User: The target is an HMA domain-containing protein from Lysobacter, possibly just one domain of it, and the binder is a 78-residue minibinder.

Target sequence: MGHLPAPAGSPRSHDMLFDIATLKDEAAAGAIAQAILARDPAAQITVQLANRRVKVQGGELSEDDVLQAISAAGHIAVEAPPHSGEGSTCCGGCGG

Starting binder: MKLRFYMIYLRVLTGGKINSYLFAMNTDIEEVVEKVKEELKGDLEEIIEIRVESDDEEDAEEVKKLIREELEEIIKSQ

Co-folded model of the target and the binder:
């Protein structure tokens, strides 16, 4: 138990943000969160209803996997990445 | 210490507006409370409603109590 390594602290790619226009109430938020957790129980989901935004942290799903989970819940998400203009890709360290 | 499913519905006053949040994760009490604190640490004015759902009613009440206490502390510190 006391042997957890120091966190690597490097990969920010685990904070995924999505905008969902149909995220109108707590029921929609719950359905989306449950759909994501059904695919990745390790995910941590935070929903901001006022901004219609979902944040996914800590899991192993890719952005595409999360979009598929949200679609299965009956909603359509748009990724809300930083607007740096770089199409950076992780060469296999991001689960996939 | 136990990993449990928590679903937390939180309604607060932030920046002069009512904002609703949902937190959903399988984790322990300490981590779920920390996630809520991190999300709200800068703009919180008032707590309107906290609802917690979990497998265990006693755990849900404990988490609700802890969240209220921590968020009230944030409000006082502003």

Where do they meet?

Model: The binder's second strand pairs with the target's strand around Ile45 to Val47, beside a target helix carrying Glu26, Ala29, Gln34 and Leu37. All structures and binding outcomes here are computed predictions, not measurements.

User: Does changing the binder's Tyr9 to Asn, Phe23 to Tyr and Met25 to His tighten or loosen binding?

Model: It is predicted to bind far more loosely. The new residues still meet the target's Glu26, Thr46 and Gln44, respectively, but binder Arg11 loses its salt bridge to Glu26, and binder Glu39 leaves Thr46 and Gln48. All three replacements are more polar, which may suit these contacts poorly.

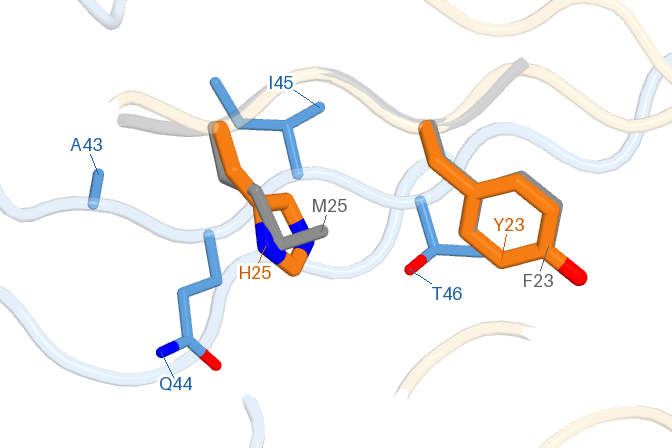
Met25 to His and Phe23 to Tyr near target Gln44 and Thr46, with old side chains gray, new ones orange and target residues blue. These views use one predicted model apiece and draw its polar contacts as dashes; a bond that most other predictions lack is treated as absent in the text.

User: Is binding better or worse with Tyr9 to Asp, Met25 to Glu and Asn26 to Leu?

Model: Much worse, by prediction. Asp9 puts a negative charge beside the target's Glu26, probably repelling it. Glu25 still meets target Gln44, but Leu26 cannot make Asn26's hydrogen bond to the backbone of target Pro41.

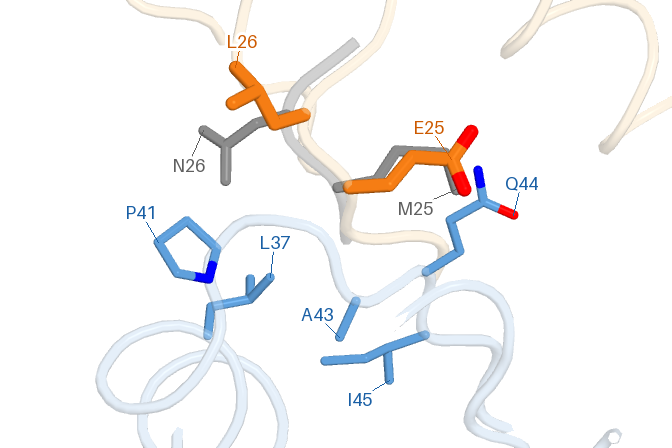
Met25 to Glu and Asn26 to Leu near target Pro41 and Gln44.

User: Would Met7 to Ser, Leu22 to Phe and Arg51 to Asn strengthen the grip?

Model: No, predicted binding stays roughly where it is. Phe22 keeps leucine's contacts with target Ala29 and Val47 and adds Glu26 and Gly30. Ser7 gives up target Gln34, and the salt bridges to Glu26 disappear. Gains and losses may cancel.

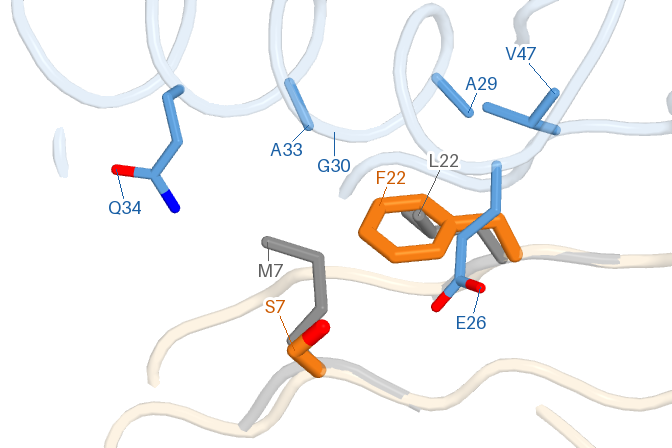
Leu22 to Phe and Met7 to Ser near target Ala29, Gly30, Gln34 and Val47.

User: Do Ser20 to Asn and Glu69 to Arg help or harm?

Model: Neither, in the prediction. Asn20 keeps serine's bond to target Leu49, which runs backbone to backbone and so needs no particular side chain. Binder position 69 lies off the interface.

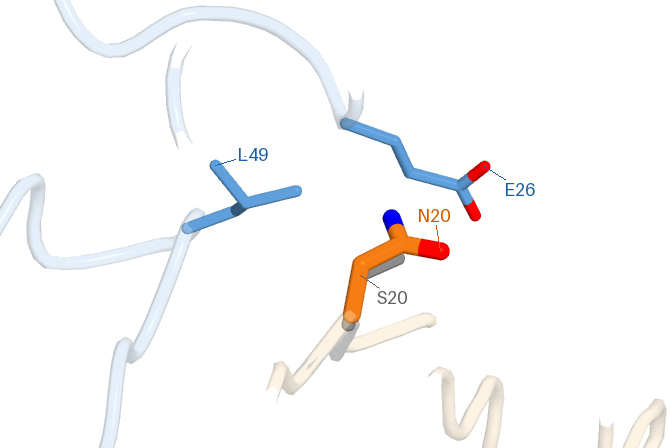
Ser20 to Asn near target Glu26 and Leu49.

User: Are Tyr21 to Phe and Glu39 to Val beneficial, detrimental or neutral?

Model: Neutral, as modelled. Phe21 rests against target Gln48 just as tyrosine does. Val39 only grazes target Thr46 and forfeits the hydrogen bond to Gln48 and salt bridge to Lys55, suggesting those links are dispensable.

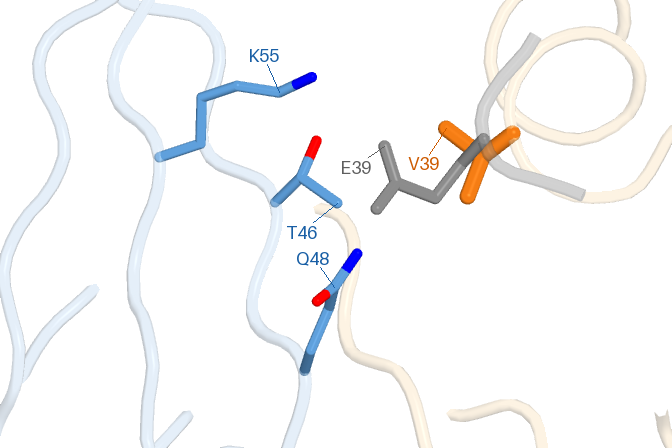
Glu39 to Val near target Thr46, Gln48 and Lys55.

User: What follows from Leu22 to Ser, Phe23 to Gln and Glu31 to Tyr?

Model: Predicted binding becomes much weaker. Ser22 keeps the backbone bond to target Val47 but no longer reaches Ala29. Gln23 sets a polar group against target Thr46, and Tyr31 drops the hydrogen bond to target Gln44. Losing nonpolar bulk along the paired strand is a plausible cause.

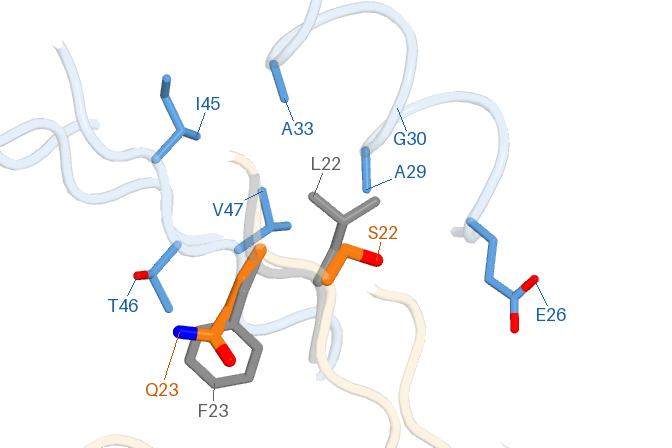
Leu22 to Ser and Phe23 to Gln near target Ala29, Thr46 and Val47.

User: Is binding tighter or looser with Phe23 to Leu, Ala24 to Arg and Arg51 to Lys?

Model: Far looser, the prediction says. Leu23 still meets target Thr46, while Lys51 loses target Glu26. Arg24 reaches the target's Leu37, perhaps crowding its neighbours: the binder's Phe5, Met7 and Asn26 all lose their contacts.

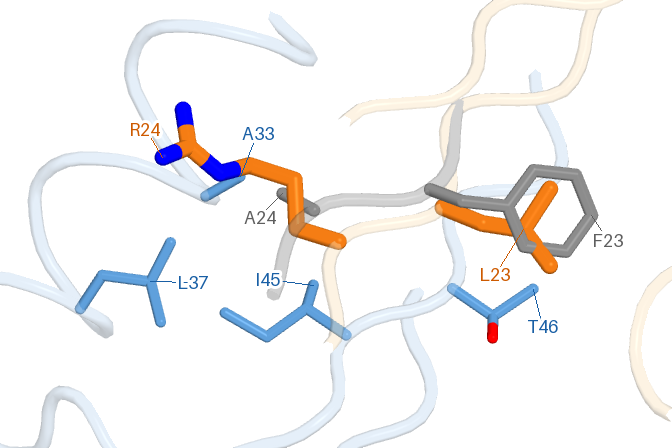
Ala24 to Arg and Phe23 to Leu near target Leu37, Ile45 and Thr46.

User: Does binding get better or worse with Asn19 to Phe and Ala24 to Met?

Model: Most likely neither, going by the prediction. Position 19 only brushes target Ala50 either way. Met24 keeps the backbone bond to target Ile45 and adds contacts with Ala33, Gln34 and Leu37, while binder Met7 loses Gln34. There seems to be room for a flexible, uncharged chain.

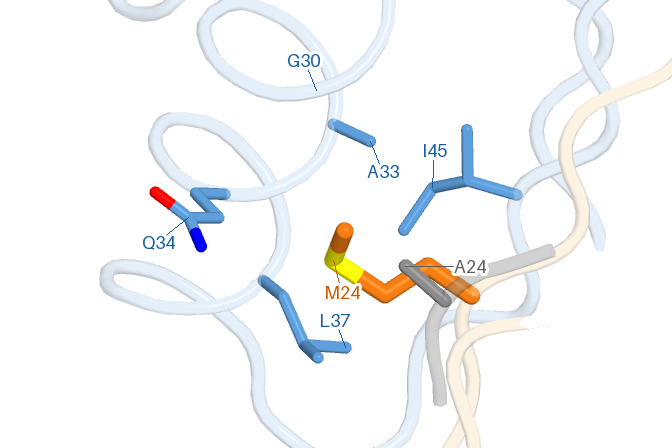
Ala24 to Met near target Ala33, Gln34 and Leu37.

User: Would Met7 to Asn, Arg11 to Val and Arg51 to Tyr firm up the hold?

Model: No, the expected hold is about the same. Asn7 leaves target Gln34, and replacing the arginines removes their salt bridges to target Glu26. Such pairs may contribute little because water competes for the charges.

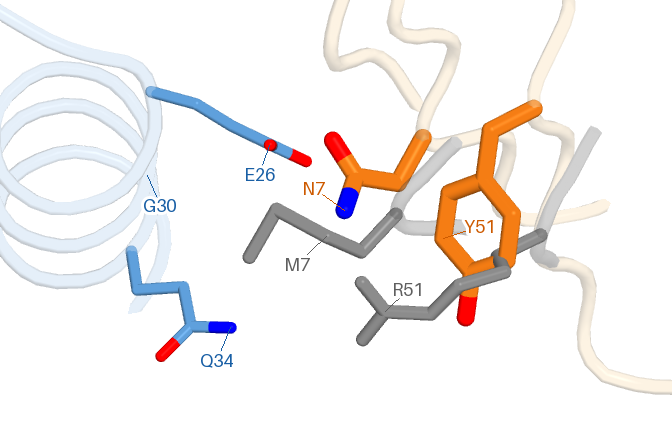
Met7 to Asn and Arg51 to Tyr near target Glu26 and Gln34.

User: Do Phe5 to His, Tyr21 to Phe and Lys35 to Arg help or harm?

Model: Neither, as computed. His5 has only a faint hold on target Leu37, Phe21 stays against target Gln48, and Arg35 bonds to target Gln44 but no longer Gln57. The weakened contacts appear secondary.

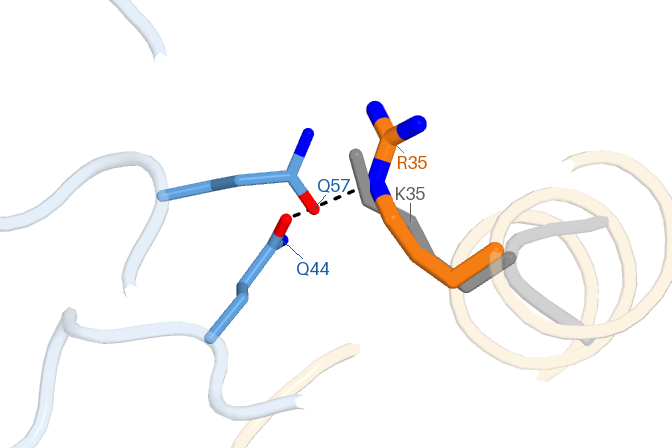
Lys35 to Arg near target Gln44 and Gln57.

User: How would you label Tyr21 to Ser, Phe23 to Val and Ala24 to Leu?

Model: Strongly detrimental to predicted binding. Ser21 hydrogen-bonds to target Gln48 and Leu24 gains target Ala33, but Val23 scarcely reaches target Thr46. The new contacts may not make up for removing the aromatic rings that cover the target's strand.

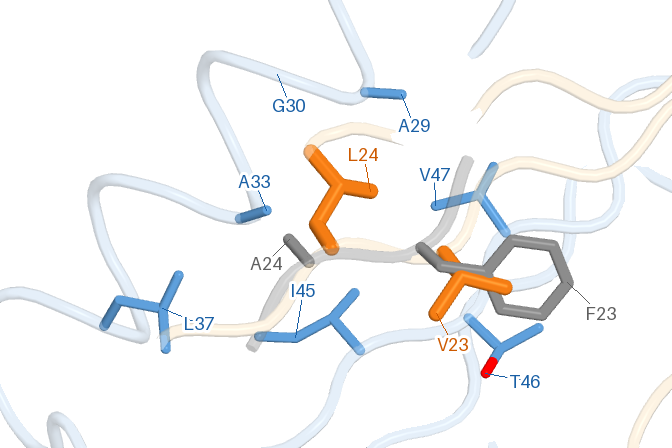
Ala24 to Leu and Phe23 to Val near target Ala33, Ile45 and Thr46.

User: What do Lys35 to Pro and Glu39 to Lys do?

Model: Predicted binding is essentially unchanged. Pro35 loses the hydrogen bonds to target Gln44 and Gln57, and Lys39 turns attraction to target Lys55 into a meeting of positive charges. Proline also tends to disrupt helices, so this binder helix seems to matter little to the interface.

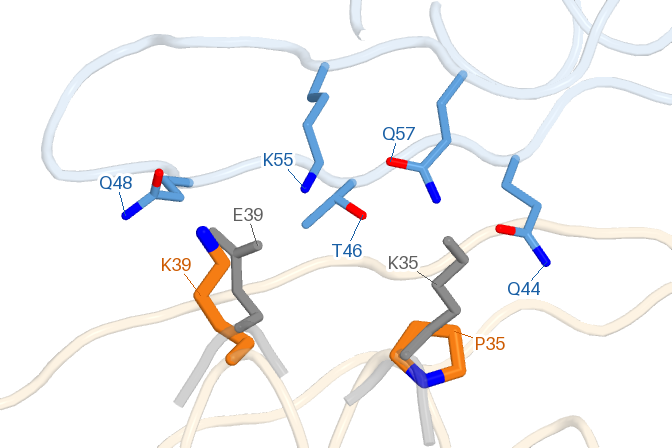
Glu39 to Lys and Lys35 to Pro near target Gln44, Lys55 and Gln57.

User: Do Tyr9 to Phe and Asp56 to Ser make binding tighter or looser?

Model: Tighter, by prediction, so this mutant replaces the starting design as the current lead. Phe9 lies against target Glu26 as tyrosine does, and Ser56 sits in a loop off the interface. Binder Arg11 loses Glu26, and binder Lys35 loses target Gln44. The contacts don't explain the gain, and either change could be responsible.

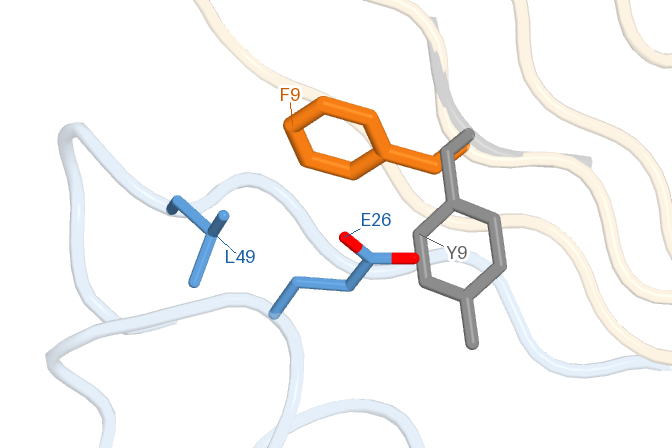
Tyr9 to Phe near target Glu26 and Leu49.

User: On that lead, are Tyr21 to Lys and Met25 to Ile better or worse?

Model: Much worse, according to the prediction. Lys21 largely withdraws from target Gln48, and binder Glu39 loses its hydrogen bond there. Ile25 still meets target Gln44, though its branched shape may fit less well than methionine.

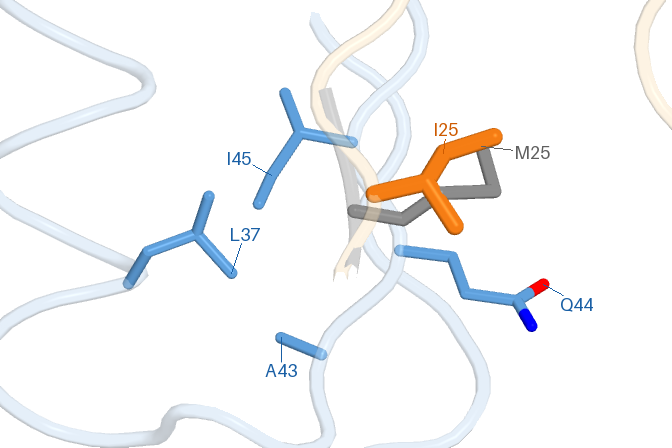
Met25 to Ile near target Ala43, Gln44 and Ile45.

User: Would Leu22 to Lys and Glu39 to Lys strengthen the current lead's grip?

Model: No, they greatly weaken the predicted grip, although Lys22 gains a salt bridge to target Glu26. Lys39 again sits near target Lys55, which is tolerated in the earlier mutant. That points tentatively to Lys22, whose charge lies against the nonpolar Ala29 and Val47 of the target.

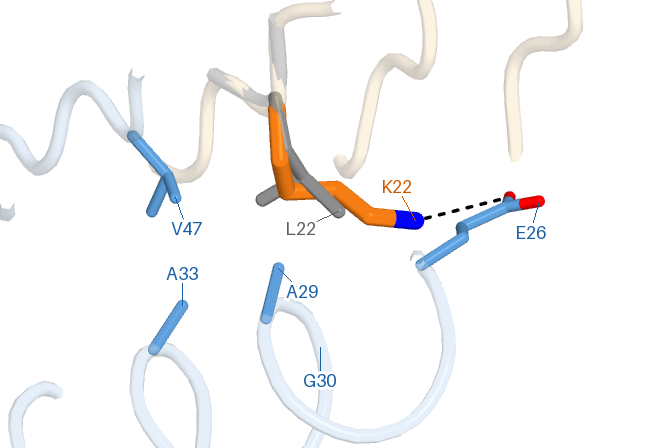
Leu22 to Lys near target Glu26, Ala29 and Val47.

User: Do Leu22 to Phe, Glu39 to Ile and Arg51 to Lys help or harm?

Model: They harm predicted binding. Phe22 again adds target Glu26 and Gly30, Lys51 keeps the salt bridge to Glu26, and Ile39 touches target Gln48 without glutamate's polar bonds. Phe22 and the loss of Glu39 each appear in neutral mutants, so the cause is unclear.

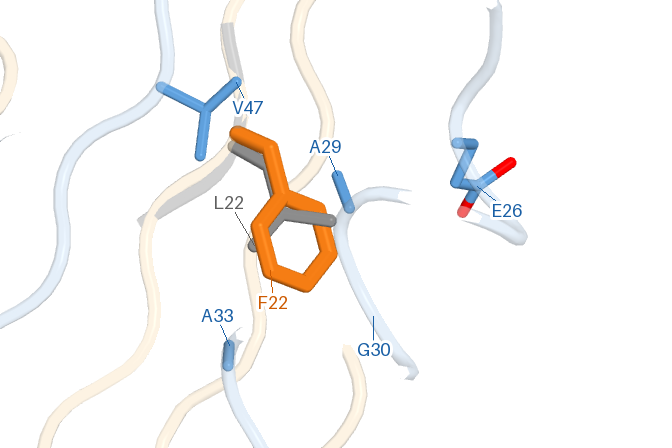
Leu22 to Phe near target Glu26, Ala29, Gly30 and Val47.

User: Are Met1 to Ser, Lys2 to Pro and Phe5 to Met beneficial, detrimental or neutral?

Model: Beneficial, as modelled, and this mutant becomes the current lead. Met5 takes over phenylalanine's contact with target Leu37, binder Lys35 regains its bond to target Gln44, and Ser1 and Pro2 stay off the interface. Flexible methionine may settle better against Leu37, but its effect isn't isolated.

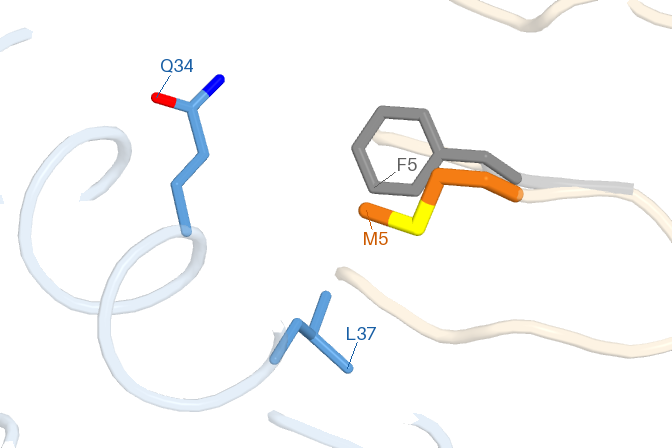
Phe5 to Met near target Gln34 and Leu37.

User: Which design is best overall?

Model: That last mutant, with predicted binding far better than the start and a confidently modelled interface. It carries Met1 to Ser, Lys2 to Pro, Phe5 to Met, Tyr9 to Phe and Asp56 to Ser.

Final binder: SPLRMYMIFLRVLTGGKINSYLFAMNTDIEEVVEKVKEELKGDLEEIIEIRVESDSEEDAEEVKKLIREELEEIIKSQ

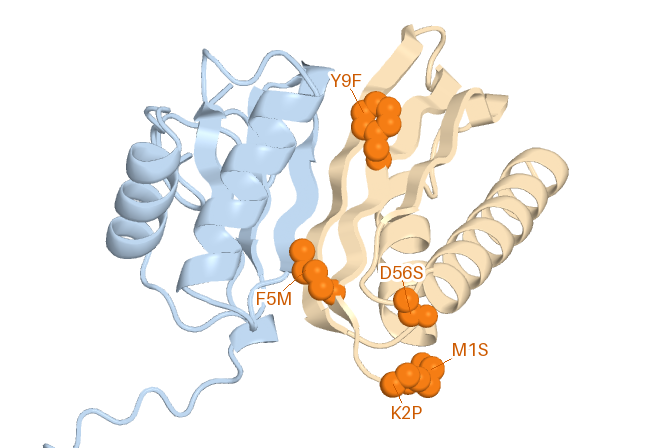
The final complex, with the target pale blue, the binder pale orange and side chains that differ from the start as orange spheres.

User: What does this target want from a binder?

Model: The predictions favor a strand whose positions 20, 22 and 24 bond to the backbone of target Leu49, Val47 and Ile45. Along that binder strand, they favor an aromatic ring at 21 over Gln48, leucine at 22 against Ala29 and Val47, phenylalanine at 23 over Thr46, alanine or methionine at 24, and methionine at 25 against Gln44. Every mutant altering binder position 23 or 25 fares far worse, though always with other changes present.

Beside that strand, the best design keeps Asn26 bonded to target Pro41 and sets Met5 against target Leu37 and Phe9 against target Glu26. The polar links from binder positions 11, 35, 39 and 51 look negotiable. The predictions argue against small polar or acidic residues at binder position 9, charges at 21, 22, 24 or 25, and trading the strand's nonpolar packing for an extra hydrogen bond or salt bridge.